# Side-chain swaps in a minibinder against an NTF2 family protein

## Sequences and site

Target, a nuclear transport factor 2 (NTF2) family protein from Actinomycetes, or possibly one domain of it: MAEVQTAYRELYEAMVAADTTRLDALLDESFTLTHMTGLVQPKRDWLAAIASGQMRYHATQEASVRVKVSGEQAQLVGQNHTDATIYGSHAVWPLQLTIDYAERGRQWIALNAVATTF

Starting design, a minibinder of 88 residues: MSAAERFADKLEMYEGLRLLYPALQREKARNVRELKEFVRRSGGGSTEEDRREFRRLQERVASREEMLASAAEPMAKLKAEMRELAAQ

Predicted complex (target, then binder):
């Protein structure tokens, strides 16, 4: 449980830092982000959007995190108030990420995430 | 970066906002509907738990209003920038 929460915080830290090398290591090669619009964004495209500044994460504050661990798999539901500029629109977004994790060696890797609001 | 490449980048951002804006409008409409239903059921907060829930629902509506408001100027700016690039 605590290890999956730590992986989630590391993911957000990398997002805020725009550290796409770090993000690449935290995400499965087939990772997708499903946006609240329903758009399914591949890992490559999400990291490119962060690198280009089309998606800028300035700061985040964790409101709630819940984790369910089942063997080498886990699902995390994280609710953060995230100060971000998304396609030029700057707001504090009440973002919920539902993330499926898999344990690989000593690390929890994000397989996919679904972004909704809360 | 060429003018064409800059235009394409701005078009991608603009199309992203064009998808996002109606999604936020639907979220707001849902949140407004939920708030109205809560008030109809409970009178708007007769217990401490009801008052907390009413505040939560109000905050959700206000949040979507803020997100919608934050997108209007960027959409207009992107359109103007694309128009300027197209004229070059």

All structures and effects on binding reported here were computed rather than measured.

The binder met the target with two helices. Helix 1 lay against the target's M36, T37, Q54, Y87, W93 and T117. Helix 2 followed the target from loop residue G88 along a strand to P94, and also reached T117 and F118 at its C-terminus. Each variant was built from, and compared with, the best design at that point, called the working design. All swaps were in the binder and came in pairs, so none was tested alone.

## Helix 1 along target Y87 and the M36–T37 loop

The predicted consequence of M13→W/L17→W was weakened binding. Binder M13 had rested on target Q54 and Y87, and binder L17 on Y87. In a shifted pose, W13 reached target H35, L39, M55 and I86 and hydrogen-bonded to Y87, while W17 moved onto target W93. However, binder L20 lost target W93, and binder L24 and E27 lost target M36. The bulky rings appeared to gain their contacts at the expense of the rest of helix 1.

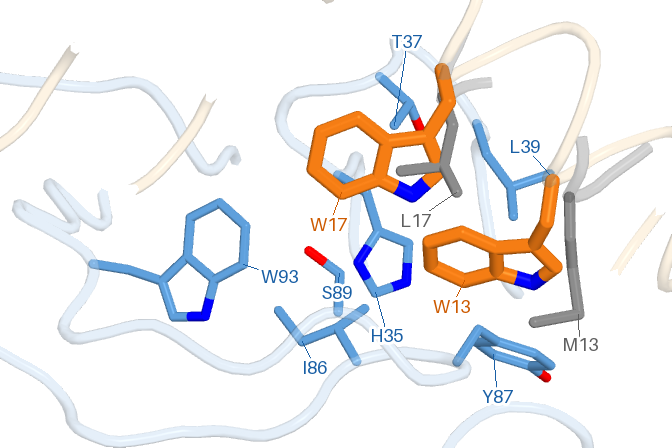
M13→W/L17→W near target H35, L39, Y87 and W93, with the earlier binder overlaid on the new pose, old side chains in gray, new ones in orange and target residues in blue. Only one of the repeated predictions is pictured each time, with dashes for its possible hydrogen bonds; the text follows the consensus of the predictions, so the two can differ.

L20→P/A71→L was evaluated for its effect on binding, and the prediction was strongly unfavorable. Binder L20 had bridged target M36, T37 and W93, whereas binder A71 only grazed target S89. The variant could not be placed reliably on the target. Proline removes much of leucine's nonpolar surface and disrupts helical hydrogen bonding, a plausible cause, although the larger residue at 71 may have contributed.

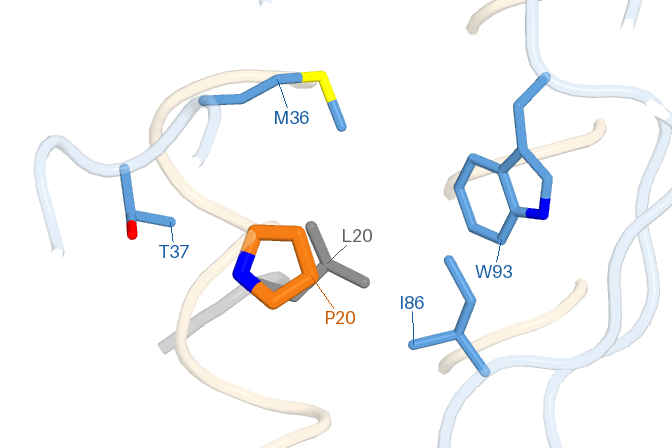
L20→P beside target M36, T37, I86 and W93.

The computed reading on M13→S/L24→S was a large loss in affinity. Binder M13 had covered target Q54 and Y87, and binder L24 had met target M36. With small polar serines at both places, no dependable binding mode emerged, suggesting that helix 1 needed nonpolar bulk in at least one of them.

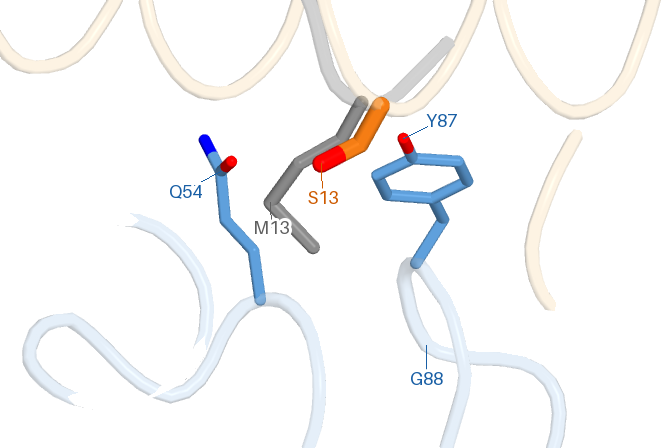
M13→S, overlaid on the earlier pose, near target Q54, Y87 and G88.

## The target's C-terminus and the flanks of the site

Modelling indicated that R60→F/M67→W greatly weakened the interface. Binder R60 had lain against target F118, and binder M67 against target W93 and P94. The binder adopted a different pose, in which F60 had no stable partner and W67 sat among target H35, L39, M55 and Y87. A rigid indole may not have fitted where the flexible methionine had.

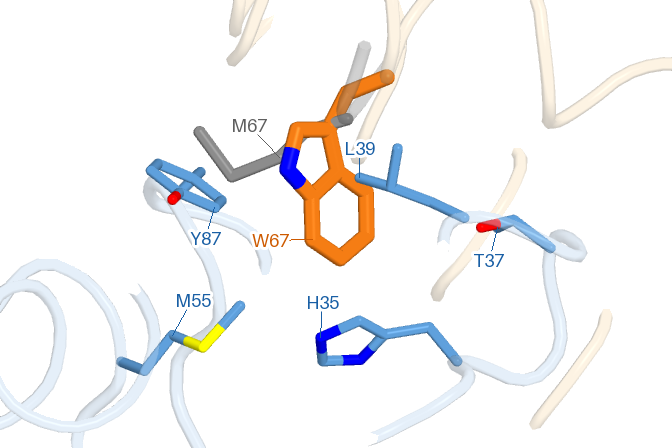
M67→W near target H35, L39, M55 and Y87, with the earlier binder overlaid on the new pose.

With A23→K/L78→E, engagement of the target was expected to be impaired. Binder A23 had touched target T37, but K23 lay on target M36 instead, and binder L24 and E27 lost their contact with that methionine. Binder E78 gave up the leucine's faint contact with target Y87. New contacts from binder E66 to target A91 and V92 did not compensate, possibly because the long lysine had displaced its neighbors.

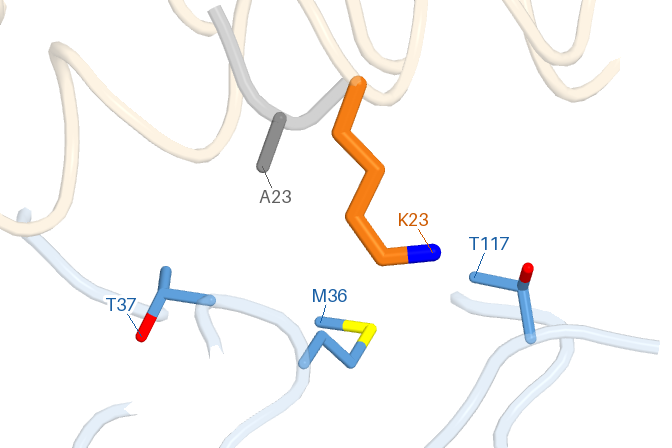
A23→K beside target M36, T37 and T117.

## Around target Y87 and G88

Following L17→I/L19→I, the binder was predicted to bind less tightly. Binder I19 kept the leucine's contact with target T37, but I17 only skimmed target Y87 and S89, where L17 had sat firmly on the tyrosine. The backbone hydrogen bond from binder S70 to target S89 also disappeared. Isoleucine branches closer to the backbone than leucine, which may have limited its reach at 17.

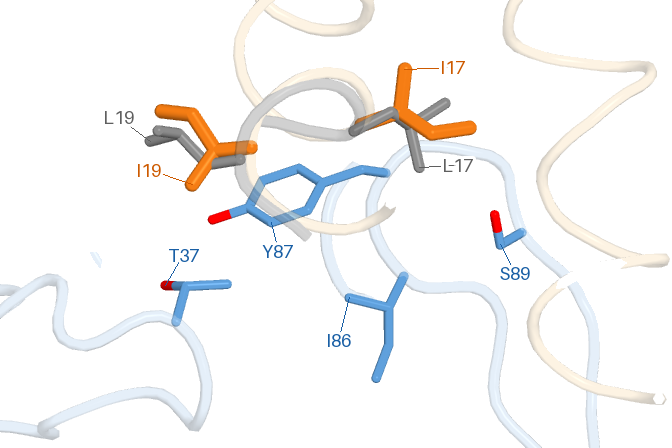
L17→I/L19→I with target T37, I86, Y87 and S89.

The computed consequence of G16→H/P74→A was strengthened binding. Binder G16 had scarcely met target Y87, whereas H16 packed against it. Binder A74 kept the proline's contact with target G88 and added S89. The hydrogen bonds also rearranged: binder S70 gained one to the backbone of target H90, and the backbone bond to target S89 passed from binder S70 to A71. Filling the space beside the tyrosine and removing a proline from helix 2 could both have helped. This variant became the working design.

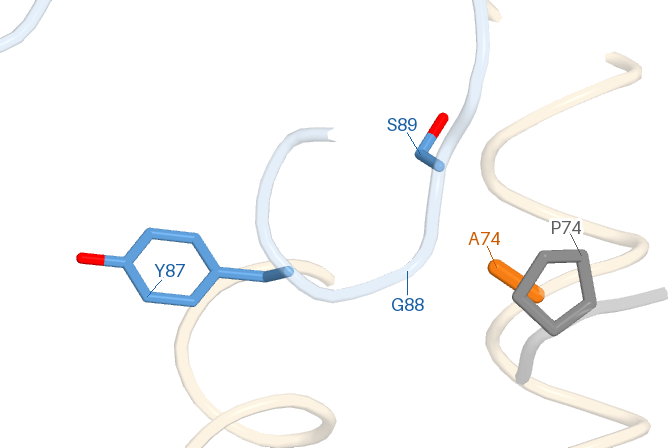
P74→A beside target Y87, G88 and S89.

## Contacts with target T37, Y87, W93 and T117

When L19→R/M67→K was evaluated, the predicted effect was highly unfavorable. Binder L19 had leaned on target T37, and binder M67 on target W93 and P94. No trustworthy pose was obtained. Both swaps put positive charge at nonpolar contacts, where shedding water would probably be costly.

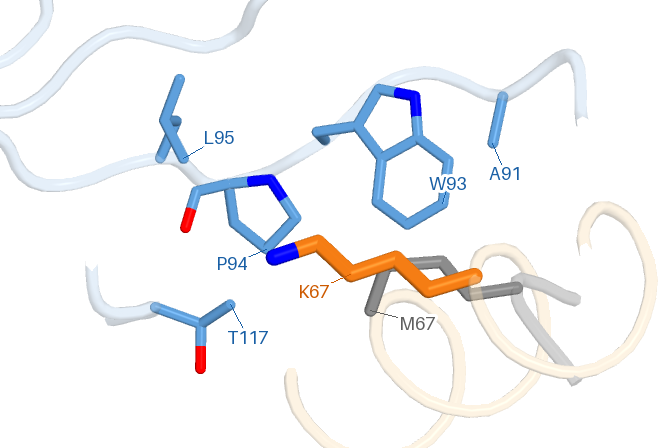
M67→K, overlaid on the earlier pose, near target A91, W93, P94 and T117.

For L17→H/E27→Q, the calculations pointed to a probable loss in affinity. Binder H17 retained the leucine's contact with target Y87, added S89 and hydrogen-bonded to the backbone of target I86 and Y87. Binder Q27 packed against and hydrogen-bonded to target T117, just as the glutamate had, while binder A74 lost target G88. These contacts did not readily explain the decline; burying a polar ring or removing the charge at 27 may have carried a cost.

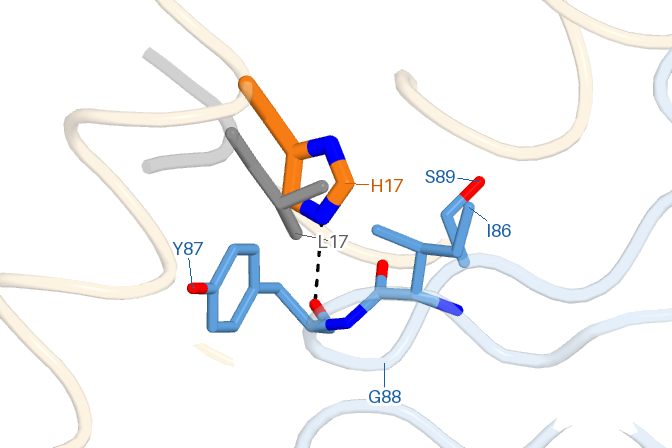
L17→H beside target I86, Y87, G88 and S89.

According to the model, E27→W/A71→H severely weakened the interface. Binder W27 spread over target W93, P94 and T117 but lacked the glutamate's hydrogen bond to T117. Binder H71 packed against and hydrogen-bonded to target S89, where the alanine had bonded through its backbone. The pose shifted, binder R64 lost its hydrogen bonds to target T117 and F118, and binder M67 left target W93. The tryptophan may have intruded on the surface used by helix 2.

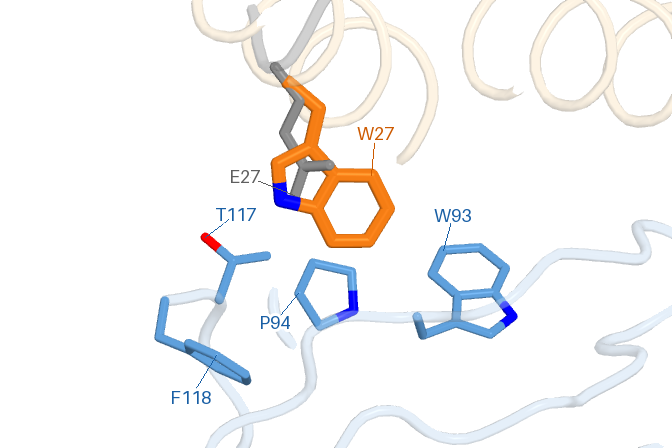
E27→W near target W93, P94, T117 and F118, with the earlier binder overlaid on the new pose.

On taking up L19→K/L24→A, the binder was expected to engage the target far less well. The two leucines had touched target T37 and M36, respectively, and without them the placement of the binder was uncertain. As with the earlier arginine at 19 and serine at 24, added charge or lost bulk may have loosened the hold on this loop.

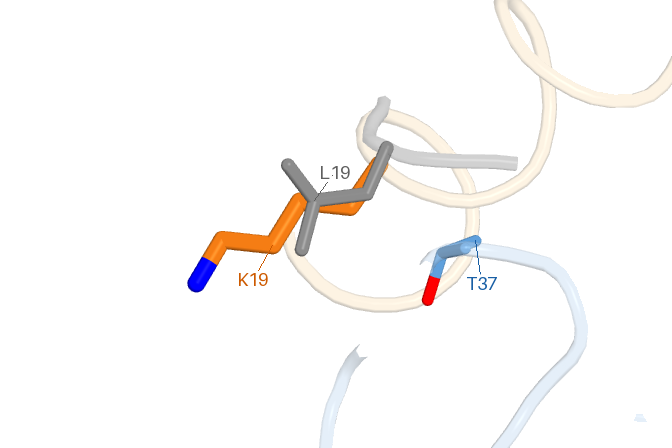
L19→K, overlaid on the earlier pose, near target T37.

## The target's S89 strand and its neighboring loops

After M67→W/S70→Y, predicted binding was much weaker. Binder M67 had covered target W93 and P94, and binder S70 had hydrogen-bonded to target S89 and the backbone of H90. The variant yielded no credible complex. Helix 2 ran close to the strand here and probably lacked room for large aromatic rings.

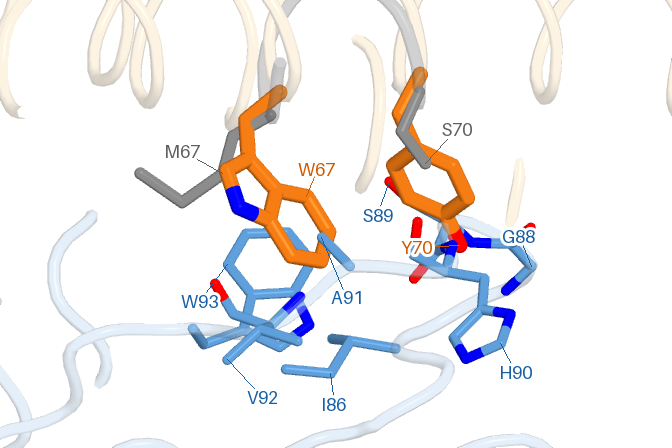
M67→W/S70→Y, overlaid on the earlier pose, along target G88 to W93.

The expected consequence of H16→G/L19→P was weaker binding. Reverting binder H16 to glycine reduced its packing on target Y87 to a marginal touch, while binder P19 still met target T37, as the leucine had. The result was consistent with a useful histidine contact, but glycine and proline both tend to destabilize helices, so the cause remained ambiguous.

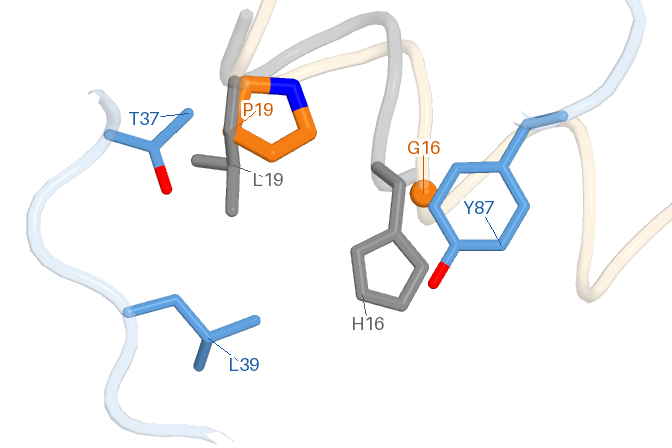
H16→G/L19→P with target T37, L39 and Y87.

Evaluation of S70→N/A74→V returned a strongly unfavorable prediction. Binder N70 kept the serine's hydrogen bond to the backbone of target H90 but not that to S89. Binder V74 touched target G88 and S89, as the alanine had. Binder A71 lost its backbone bond to target S89, and contact with target T37 passed from binder L19 to A23. Even modest extra bulk may have pushed helix 2 off its seat.

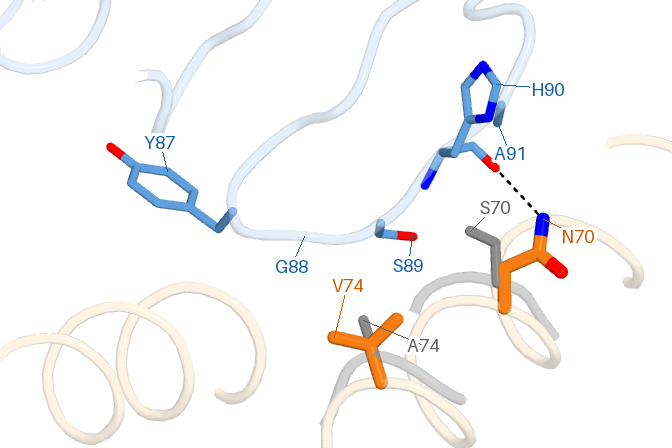
S70→N/A74→V along target Y87 to A91.

The computed reading on E12→K/A71→I was probably no real difference in affinity. Binder E12 had only brushed target Q54, and K12 found no lasting partner. Binder I71 kept the backbone bond to target S89 and added contact with target W93, while binder E27 lost its packing on target T117. The small changes may have offset one another, and the swaps were not carried forward.

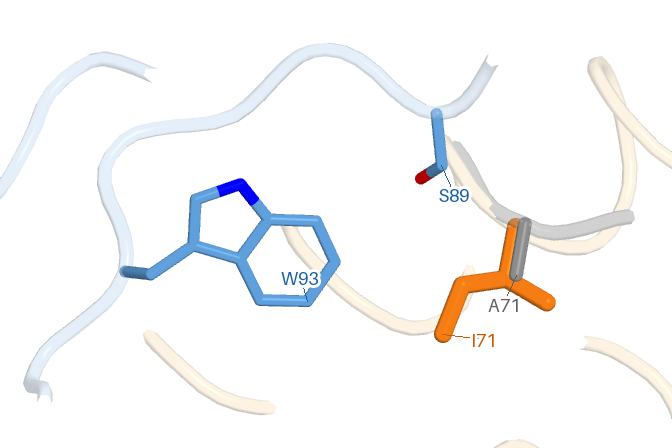
A71→I beside target S89 and W93.

The model indicated that A23→V/A71→T strengthened the interface. Binder A23 had no consistent contact in the working design, whereas V23 reached target T37. Binder T71 retained the backbone bond to target S89 and added a side-chain hydrogen bond to it, as binder S70 lost its own. Binder L17 also gained target S89, and binder E66 packed on target A91 and bonded to the backbone of V92. Compact, branched side chains seemed to fill gaps without crowding, and both swaps entered the working design.

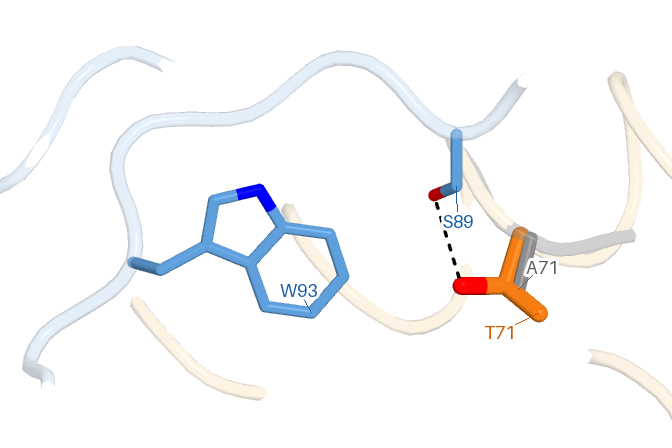
A71→T beside target S89 and W93.

With S63→L/T71→Y, engagement was predicted to be greatly impaired. Binder S63 had lain just within reach of target V92 and P94, and binder T71 had hydrogen-bonded to target S89. No well-defined pose resulted. Tyrosine was probably too long to reproduce the threonine's bond, though crowding by L63 could not be excluded.

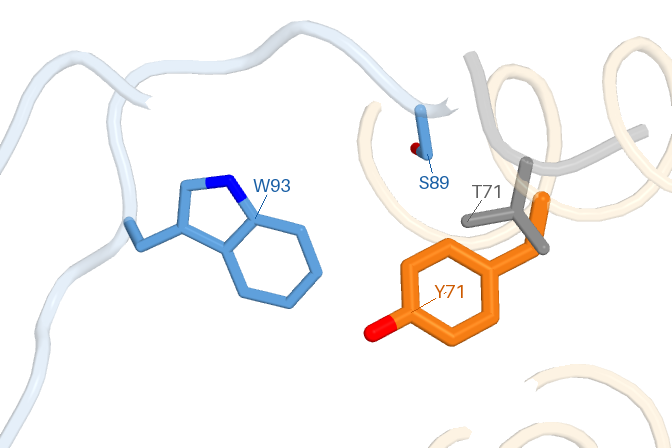
T71→Y beside target S89 and W93.

## The resulting design

The best design overall carried G16→H/A23→V/A71→T/P74→A. Its interface was modelled with confidence, and its predicted binding was far better than that of the starting design.

Final sequence: MSAAERFADKLEMYEHLRLLYPVLQREKARNVRELKEFVRRSGGGSTEEDRREFRRLQERVASREEMLASTAEAMAKLKAEMRELAAQ

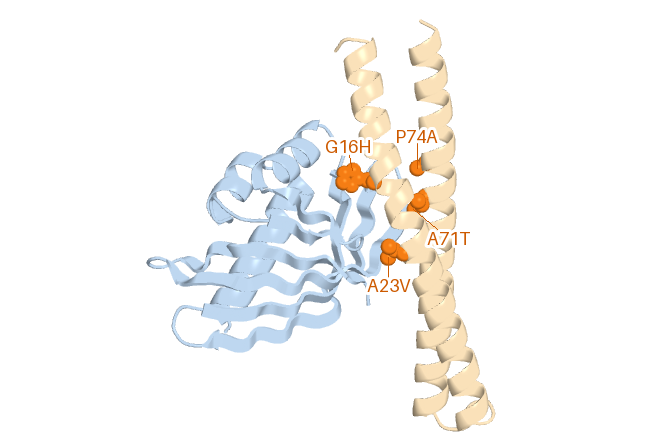
The whole final complex, with the target in pale blue, the binder in pale orange and side chains that differ from the start as orange spheres.

## What this target wants from a binder

On helix 1, the predictions favored mid-sized nonpolar side chains: binder M13 and L17 against target Y87, joined there by the H16 ring, and binder L19, L20 and V23 against target T37, with L20 also spanning target M36 and W93. Binder L24 appeared worth keeping, although it made no clear contact in the final model.

On helix 2, they favored flexible, nonpolar M67 over target W93 and P94, and small residues along the strand: binder S70 bonding to the backbone of target H90, T71 bonding to target S89, and A74 beside target G88. Position 71 also tolerated isoleucine. Polar contacts completed the interface, from binder E27 and R64 to target T117, from R64 to the backbone of target F118, and from binder E66 to that of target V92.

With the caveat that every swap had a partner, the predictions argued against positive charge at binder positions 19, 23 and 67, proline at 19 or 20, replacement of L17, and enlargement at 70 or 74. Above all, they disfavored large aromatic residues at 13, 17, 27, 67, 70 and 71, which accompanied a displaced or uncertain pose even when they made new contacts.